# A nanobody against a helical surface of a Comamonas protein

A tryptophan side chain projects from one helix of the target, a probable zinc-binding domain-containing protein from Comamonas, at the site where a nanobody is modelled. All structures and binding outcomes here are computed rather than measured.

Target: MKSNKQRRHEIKQRRWARMEAQREAALRPAMPHGALAADVQRLELIHGAPFWLPGYYVDISYRCCDCGAACVWTAQDQKWWYEQVQGSLYASASRCKDCRARHRAWRQSHCDAAEMAALRALWRARPDASARARVYAALQSKAPDLRSLAAQALAWWWVQFGDKPAHAQLEALSLERSWAPRIDRILRRQVELRPGLHRVCRVVAYPRVTMGAALSGH

Starting nanobody: QVQLVETGGGLVQTGGSLRLSCKASGRTSSIYVMGWFRQAPGKERDFVAKIYLINDFTTYADSVKGRFTISRDNASNMVYLLMNNLKPEDTAVYYCAAGSRLLASSWYVGAYDYWGQGTQVTVSS

Co-folded model of the target and the binder:
Amino acid sequence: MKSNKQRRHEIKQRRWARMEAQREAALRPAMPHGALAADVQRLELIHGAPFWLPGYYVDISYRCCDCGAACVWTAQDQKWWYEQVQGSLYASASRCKDCRARHRAWRQSHCDAAEMAALRALWRARPDASARARVYAALQSKAPDLRSLAAQALAWWWVQFGDKPAHAQLEALSLERSWAPRIDRILRRQVELRPGLHRVCRVVAYPRVTMGAALSGH
Amino acid sequence: QVQLVETGGGLVQTGGSLRLSCKASGRTSSIYVMGWFRQAPGKERDFVAKIYLINDFTTYADSVKGRFTISRDNASNMVYLLMNNLKPEDTAVYYCAAGSRLLASSWYVGAYDYWGQGTQVTVSS
């Protein structure tokens, strides 16, 4: 005669076995013909554990949001984007190749290459008054890449050196709707680049993501 | 979920010292800032001090600068508030707070996701 404790244990074991079998069945490729399997373990490492990681990729037909051209976002390009580029799970293709190229050309024509090079040369060193003035001016630039690099400099100075003026500027920027999500992303990337903080924050460090695919809202 | 438990409150004479402790437990891996607030009877919660866990950067309210020191012990998930040269105006319930934002405005209580139950500090004249 089984005890109530023995019986409860057996019920739990059967439930666990059924759940594990269901999990394994969901991981098996029950995919459409021509679909490309996703590396779910890699995706979980890259993106955390959202409840909707893809199990496979299929070609997605779409229209270019600028010119209306018929486009296909292939399964292979999706796998490359999510698993190698480490692109956001919430991003998708929205423009054709030509309209993406026009947008890239526009960003390049609004680039201040000399000032970008100057900022790259100074921003990882401990700041002095001249470096701070240069970064503050860059925050006001109409070049979006220069504004972004300036914010990265502030984040580096605060995270790495505890720079008080950089902290004050970051705090002020984080109150602005246009800056708040960018500041958060920049800071998380800086934390990922500090090996000792992995143990404290449990943040997984990844290489910088290349923005090669179309992103809505940018 | 994160739980915060404060200890170390009590009664102390003017000019005295106390050290408050806050133990964080639960899913603490997403906590980036911890701090102390205080609330006197009939008043709003006021910022006292905070420490960022990424770089140990500290910020203090002007009223406590030079008298109070916030610190932490990473190994034990403890945050401390050493309060020196206490004044009757420091009498309040002191709350430990923790947040998941990498940057939190000092005076905005909404930047902190988790709160302790509070510990009473009474400074007698």

Numbering is sequential along each chain, with no antibody scheme. Below, positions up to 125 are the nanobody's and higher ones are the target's.

At the start, Y52, I54, N55 and F57 of CDR2 gather around target W158, and K50 forms a salt bridge with E171. From CDR3, L103 also meets W158, while L102 lies against L187 and R188. Each design is compared with the parent sequence, the best so far.

## CDR3 and CDR2 around W158

Design 1 is S100→E/L103→F. In CDR3, S100 grazes R188 and L103 rests on W158 and L170. If built, would it be expected to outbind the parent sequence?

Result: Probably not; they rank about even, and the parent stays. The pose shifts, E100 makes a backbone hydrogen bond to R188, and F103 additionally reaches H167, E171, S174, I183 and L187. More contact does not automatically improve the prediction.

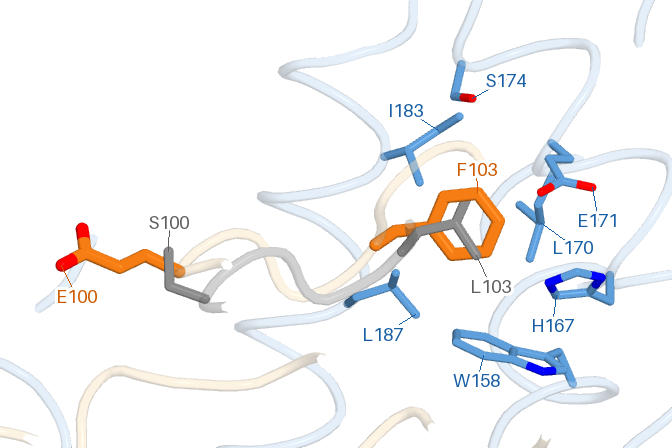
L103→F and S100→E, with old side chains gray, new ones orange and target residues, including W158, L170 and I183, blue. Throughout, dashed lines are the polar contacts of just the one model drawn; only those that persist from model to model count as bonds in the text.

Design 2 is N55→D/F57→S/L103→D. N55 hydrogen-bonds to the W158 backbone, F57 covers W158, G162, K164 and H167, and L103 touches W158 and L170. Does it compromise predicted recognition?

Result: Yes, severely, and it is dropped. No reliable pose emerges. Removing a ring and putting charges beside nonpolar surface plausibly both hurt, but their effects cannot be separated.

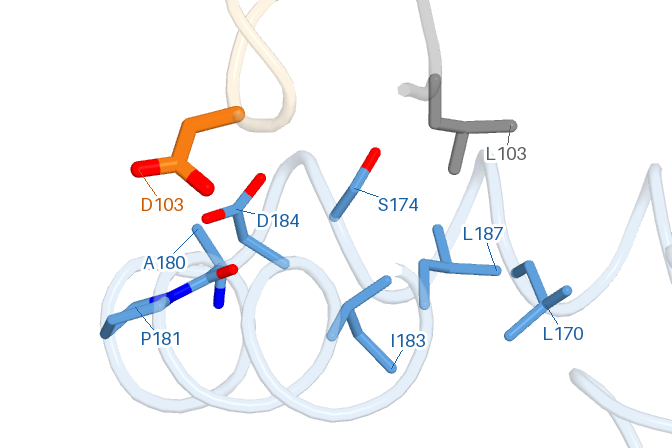
L103→D laid onto the parent's pose, near target L170, I183, D184 and L187.

Design 3 is L53→S/N55→D/F57→S, all in CDR2. L53 brushes L197 and V200, while N55 and F57 engage W158. Is this a favourable change for predicted binding?

Result: No, it is highly unfavourable and again yields no trustworthy pose. With L103 intact this time, suspicion falls on the shared pair N55→D/F57→S, though L53→S may contribute.

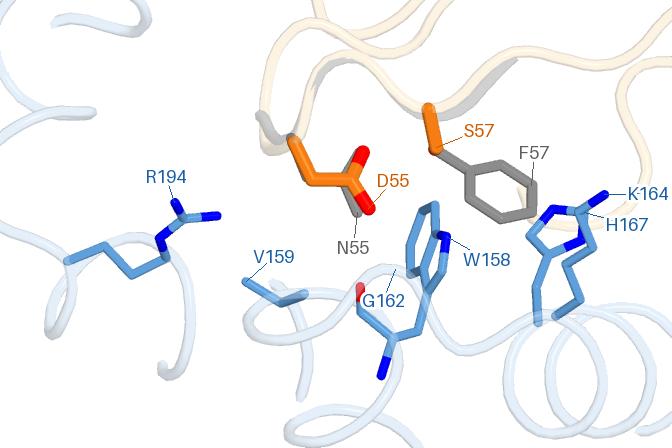
N55→D and F57→S laid onto the parent's pose, beside target W158, G162, K164 and H167.

## The CDR1 edge and the pocket by L170

Design 4 is Y32→N/S100→E/L103→F. Y32 in CDR1 skims R188 and C201, S100 grazes R188, and L103 sits on W158 and L170. Would the modelled nanobody hold on more firmly?

Result: Yes, and this becomes the parent sequence. E100 and F103 repeat their design 1 contacts, and N32 only brushes R188. In the shifted pose, T59 meets H167 and L102 gains a backbone hydrogen bond to D184. Only Y32→N separates this from design 1, so it makes the difference in this background, perhaps because a smaller side chain lets the loops settle.

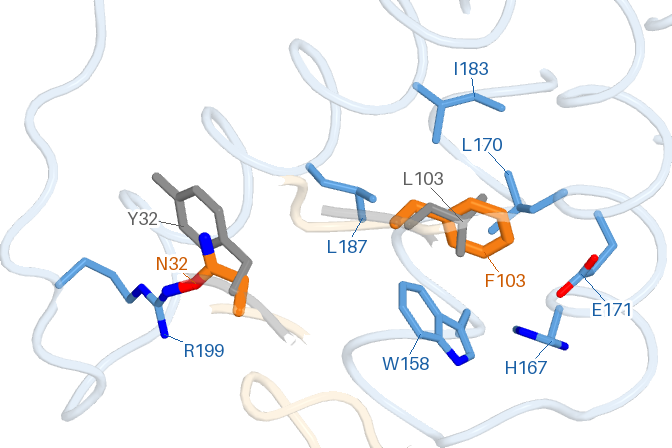
L103→F and Y32→N, with target residues including W158, L170, L187 and R199.

Design 5 is N55→V/F103→Y. N55 lies against W158 and bonds to its backbone, while F103 fills the pocket lined by W158, L170, I183 and L187. Would this variant be predicted to beat its parent?

Result: Probably not; it falls far short, without a dependable pose. Valine cannot make the side-chain hydrogen bond, and tyrosine's hydroxyl may fit the pocket poorly. Either could be responsible.

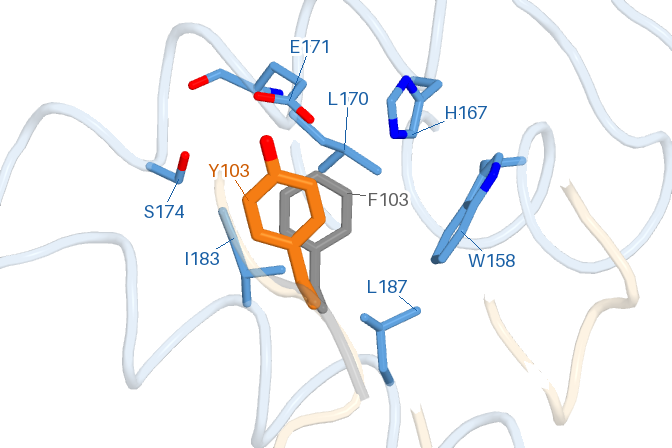
F103→Y laid onto the parent's pose, among target W158, L170, S174 and I183.

Design 6 is N32→Q/A104→N. N32 makes slight contact with R188, as does CDR3's A104 with E171. Does modelled recognition suffer?

Result: No, it is about the same, and the parent stays. Q32 has no lasting contact, N104 still only grazes E171, and T59 leaves H167 as the pose shifts. These marginal positions seem to tolerate polar replacements.

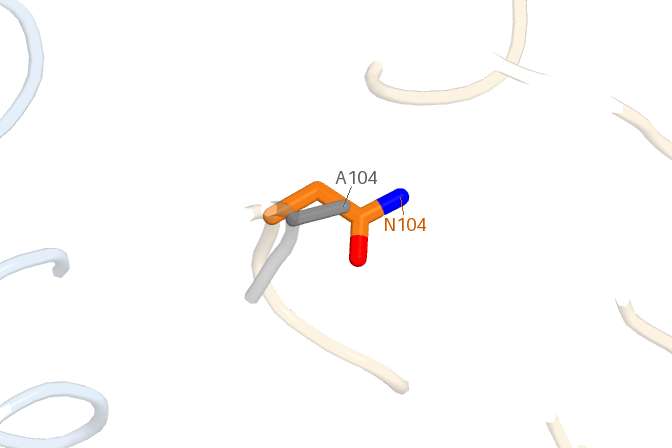
A104→N, with no target residue near enough to be drawn.

Design 7 is N32→A/Y52→M/F103→W. N32 skims R188, Y52 leans on W158, and F103 occupies the pocket. Do the predictions favour this change?

Result: No, it ranks far worse. A32 has no stable contact, and M52 still meets W158. W103 stays in the pocket, touching D184 and hydrogen-bonding to S174, but the pose shifts and T59 loses H167. The larger ring may displace the nanobody, or methionine may be a poor substitute for an aromatic face.

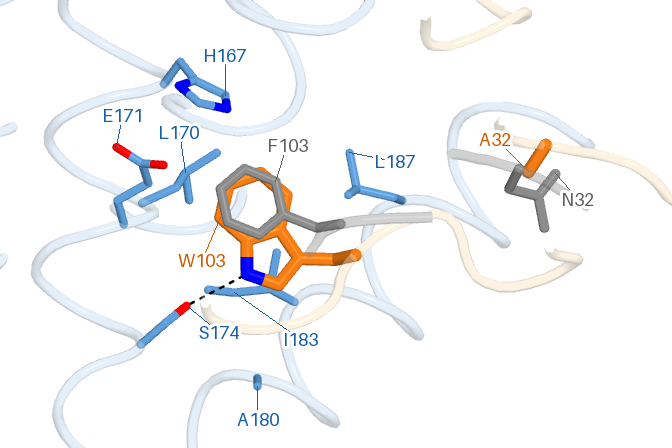
F103→W and N32→A, with target residues including H167, L170, S174 and I183.

## The backbone of W158

Design 8 is I31→T/N55→D/G99→S. Neither I31 in CDR1 nor G99 in CDR3 steadily touches the target, while N55 bonds to the W158 backbone. Would the predicted grip be firmer?

Result: No, it is weaker. T31 and S99 make no steady contact. In a different pose, D55 hydrogen-bonds to W158 and H167 and makes a backbone hydrogen bond with K164. Asparagine's amide can donate to a backbone carbonyl and aspartate's carboxylate cannot, which may explain the rearrangement.

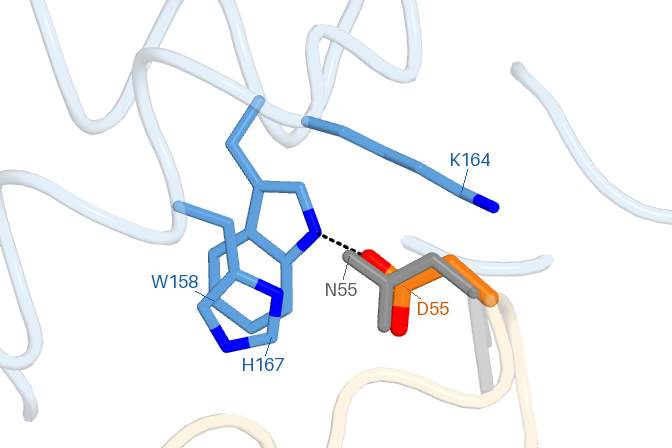
N55→D near target W158, K164 and H167, with the parent laid onto the new pose.

Design 9 is N55→L/D113→V. N55 holds the W158 backbone, and D113 in CDR3 has no regular partner on the target. If made, should it outbind the parent?

Result: Probably not; it is predicted to fall short. L55 lies against W158 and V159 without the hydrogen bond, I54 loses V159, and F103 loses H167. V113 stays clear of the target, so the missing amide is the likelier cause.

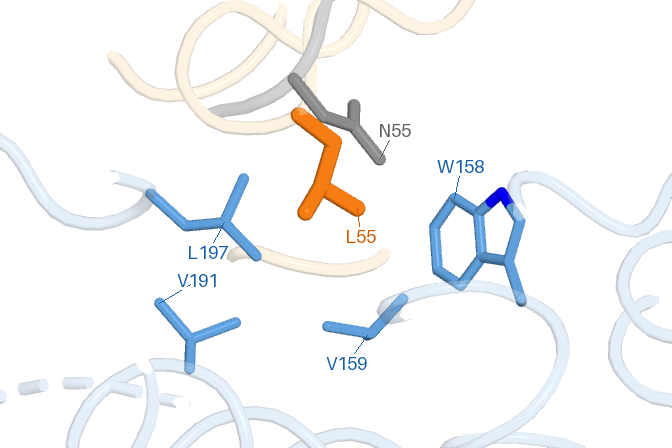
N55→L among target W158, V159, V191 and L197, with the parent laid onto the new pose.

## CDR3 along R188 and L175

Design 10 is N32→Y/E100→D/L102→P. N32 grazes R188, and E100 makes a backbone hydrogen bond to it. L102 makes one to D184 while resting on L187 and R188. Is computed recognition compromised?

Result: Yes. The pose shifts, Y32 brushes R188 and V191, and D100 only skims R188. P102 touches D184, L187 and R188, but proline has no backbone NH to donate. Both backbone bonds vanish, and a new salt bridge from R101 to D184 apparently does not compensate. Restoring Y32 may also cost something.

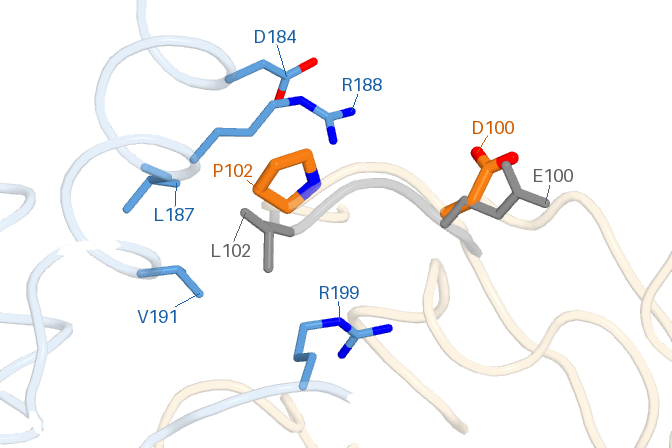
L102→P and E100→D, beside target D184, L187, R188 and V191.

Design 11 is G99→S/W107→Y, both in CDR3. G99 has no steady contact, and W107 rests on L175. Is the change favourable for modelled binding?

Result: Yes, and it becomes the parent sequence. Y107 still rests on L175, and S99 finds no steady partner. These contacts do not explain the gain, and neither mutation can be credited alone.

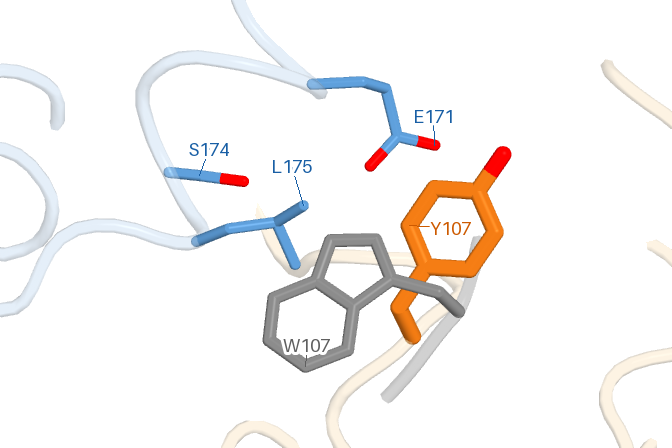
W107→Y, beside target E171, S174 and L175.

## The surfaces at H167 and L187

Design 12 is N32→I/N55→V/T59→Y. N32 now brushes C201, N55 bonds to the W158 backbone, and T59 in CDR2 touches H167. Would the nanobody be expected to hold more tightly?

Result: No, far less tightly. The pose shifts, I32 grazes R188, and Y59 keeps H167 while hydrogen-bonding to W158. V55 touches W158 without the backbone bond, a loss that fits the other setbacks at this position.

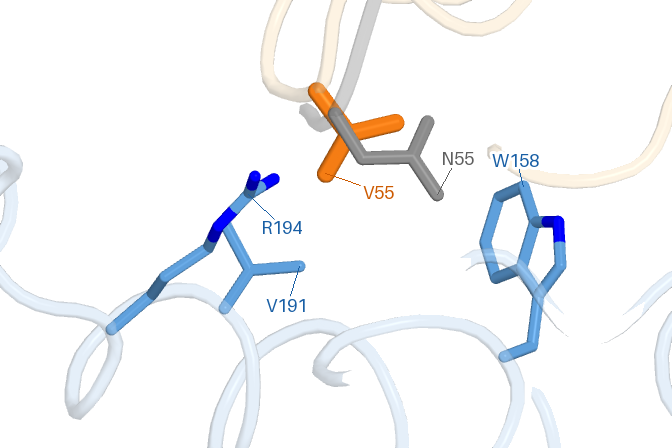
N55→V near target W158, V191 and R194, with the parent laid onto the new pose.

Design 13 is S29→R/F57→W/L102→M. S29 in CDR1 skims V200, F57 covers W158, G162, K164 and H167, and L102 lies along L187, R188 and V191. Does this impair predicted recognition?

Result: Yes. R29 has no steady contact, and W57 and M102 keep their predecessors' partners. However, Y52 loses H167 and N55 loses its backbone bond, suggesting that the bulkier W57 disturbs its CDR2 neighbours.

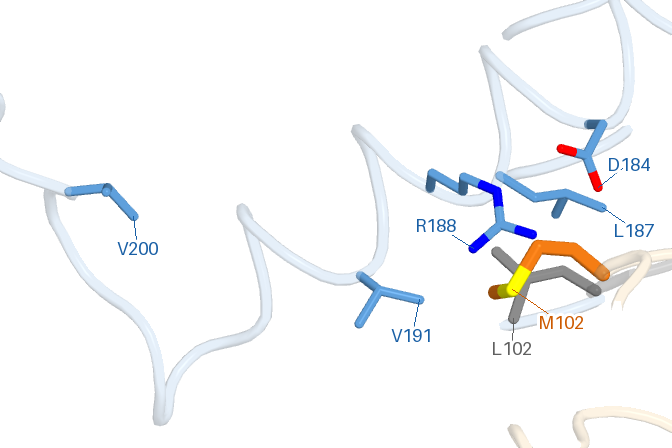
L102→M, with target D184, L187, R188, V191 and V200.

Design 14 is I54→M/L102→D/D113→N. I54 touches V159 and V191, L102 covers L187, R188 and V191, and D113 lacks a steady contact. Is this favourable in the model?

Result: No, it is strongly unfavourable. D102 keeps the backbone bond and forms salt bridges with R188 and R199, but sits close to the like-charged D184. M54 meets W158, V191 and L197, N113 stays clear, and N55 loses W158. Repulsion and lost packing probably outweigh the new ion pairs.

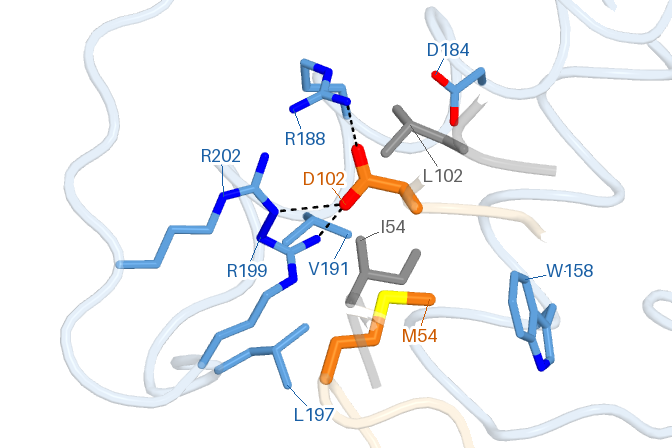
L102→D and I54→M, with target residues including W158, D184, R188 and R199.

Design 15 is T59→Q/L102→V. T59 rests on H167, and L102 combines its packing with a backbone bond to D184. Would it be predicted to surpass the parent?

Result: Probably not; it falls far short. Q59 keeps H167 and adds a hydrogen bond to E171. V102 retains L187, R188 and V191 but loses the D184 bond as the pose shifts. Valine's branching near the backbone may distort the loop, though the longer Q59 could also move the nanobody.

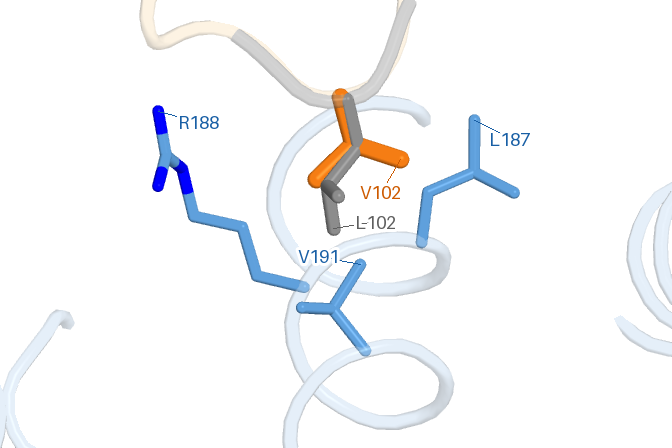
L102→V beside target L187, R188 and V191, with the parent laid onto the new pose.

## The whole interface

The best sequence is design 11, carrying Y32→N/G99→S/S100→E/L103→F/W107→Y. It ranks far above the start, and its predicted interface is moderately confident.

Final nanobody: QVQLVETGGGLVQTGGSLRLSCKASGRTSSINVMGWFRQAPGKERDFVAKIYLINDFTTYADSVKGRFTISRDNASNMVYLLMNNLKPEDTAVYYCAASERLFASSYYVGAYDYWGQGTQVTVSS

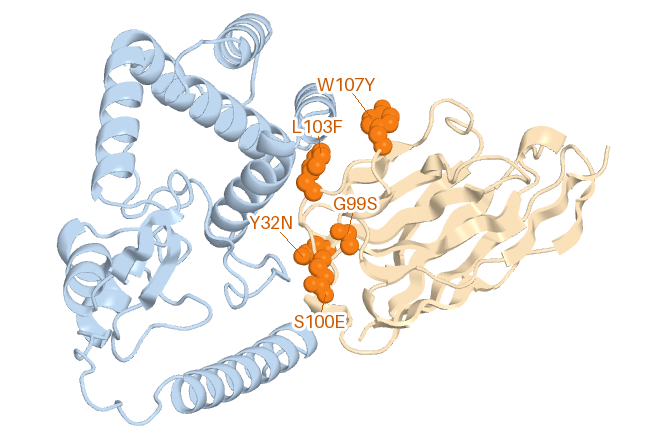
The final complex, with the target pale blue, the nanobody pale orange and side chains that differ from the start as orange spheres.

The predictions favour aromatic rings around target W158 and H167: Y52, F57 and, reaching toward L170 and I183, F103. Beside them they favour asparagine at 55, bonded to the W158 backbone, and nonpolar I54 against V159 and V191. Leucine suits 102, covering L187, R188 and V191 while keeping a backbone bond to D184. Target E171 takes polar partners in K50, S105 and S106. At the edges, the favoured design has tyrosine at 107 against L175 and a modest polar side chain at 32.

The predictions argue against acids at 55, 102 or 103 and against larger rings at 57 or 103. Every design replacing N55, F57 or L102 ranks lower, although each carries other mutations too. New salt bridges or hydrogen bonds do not rescue the designs that lose the backbone bonds at W158 or D184.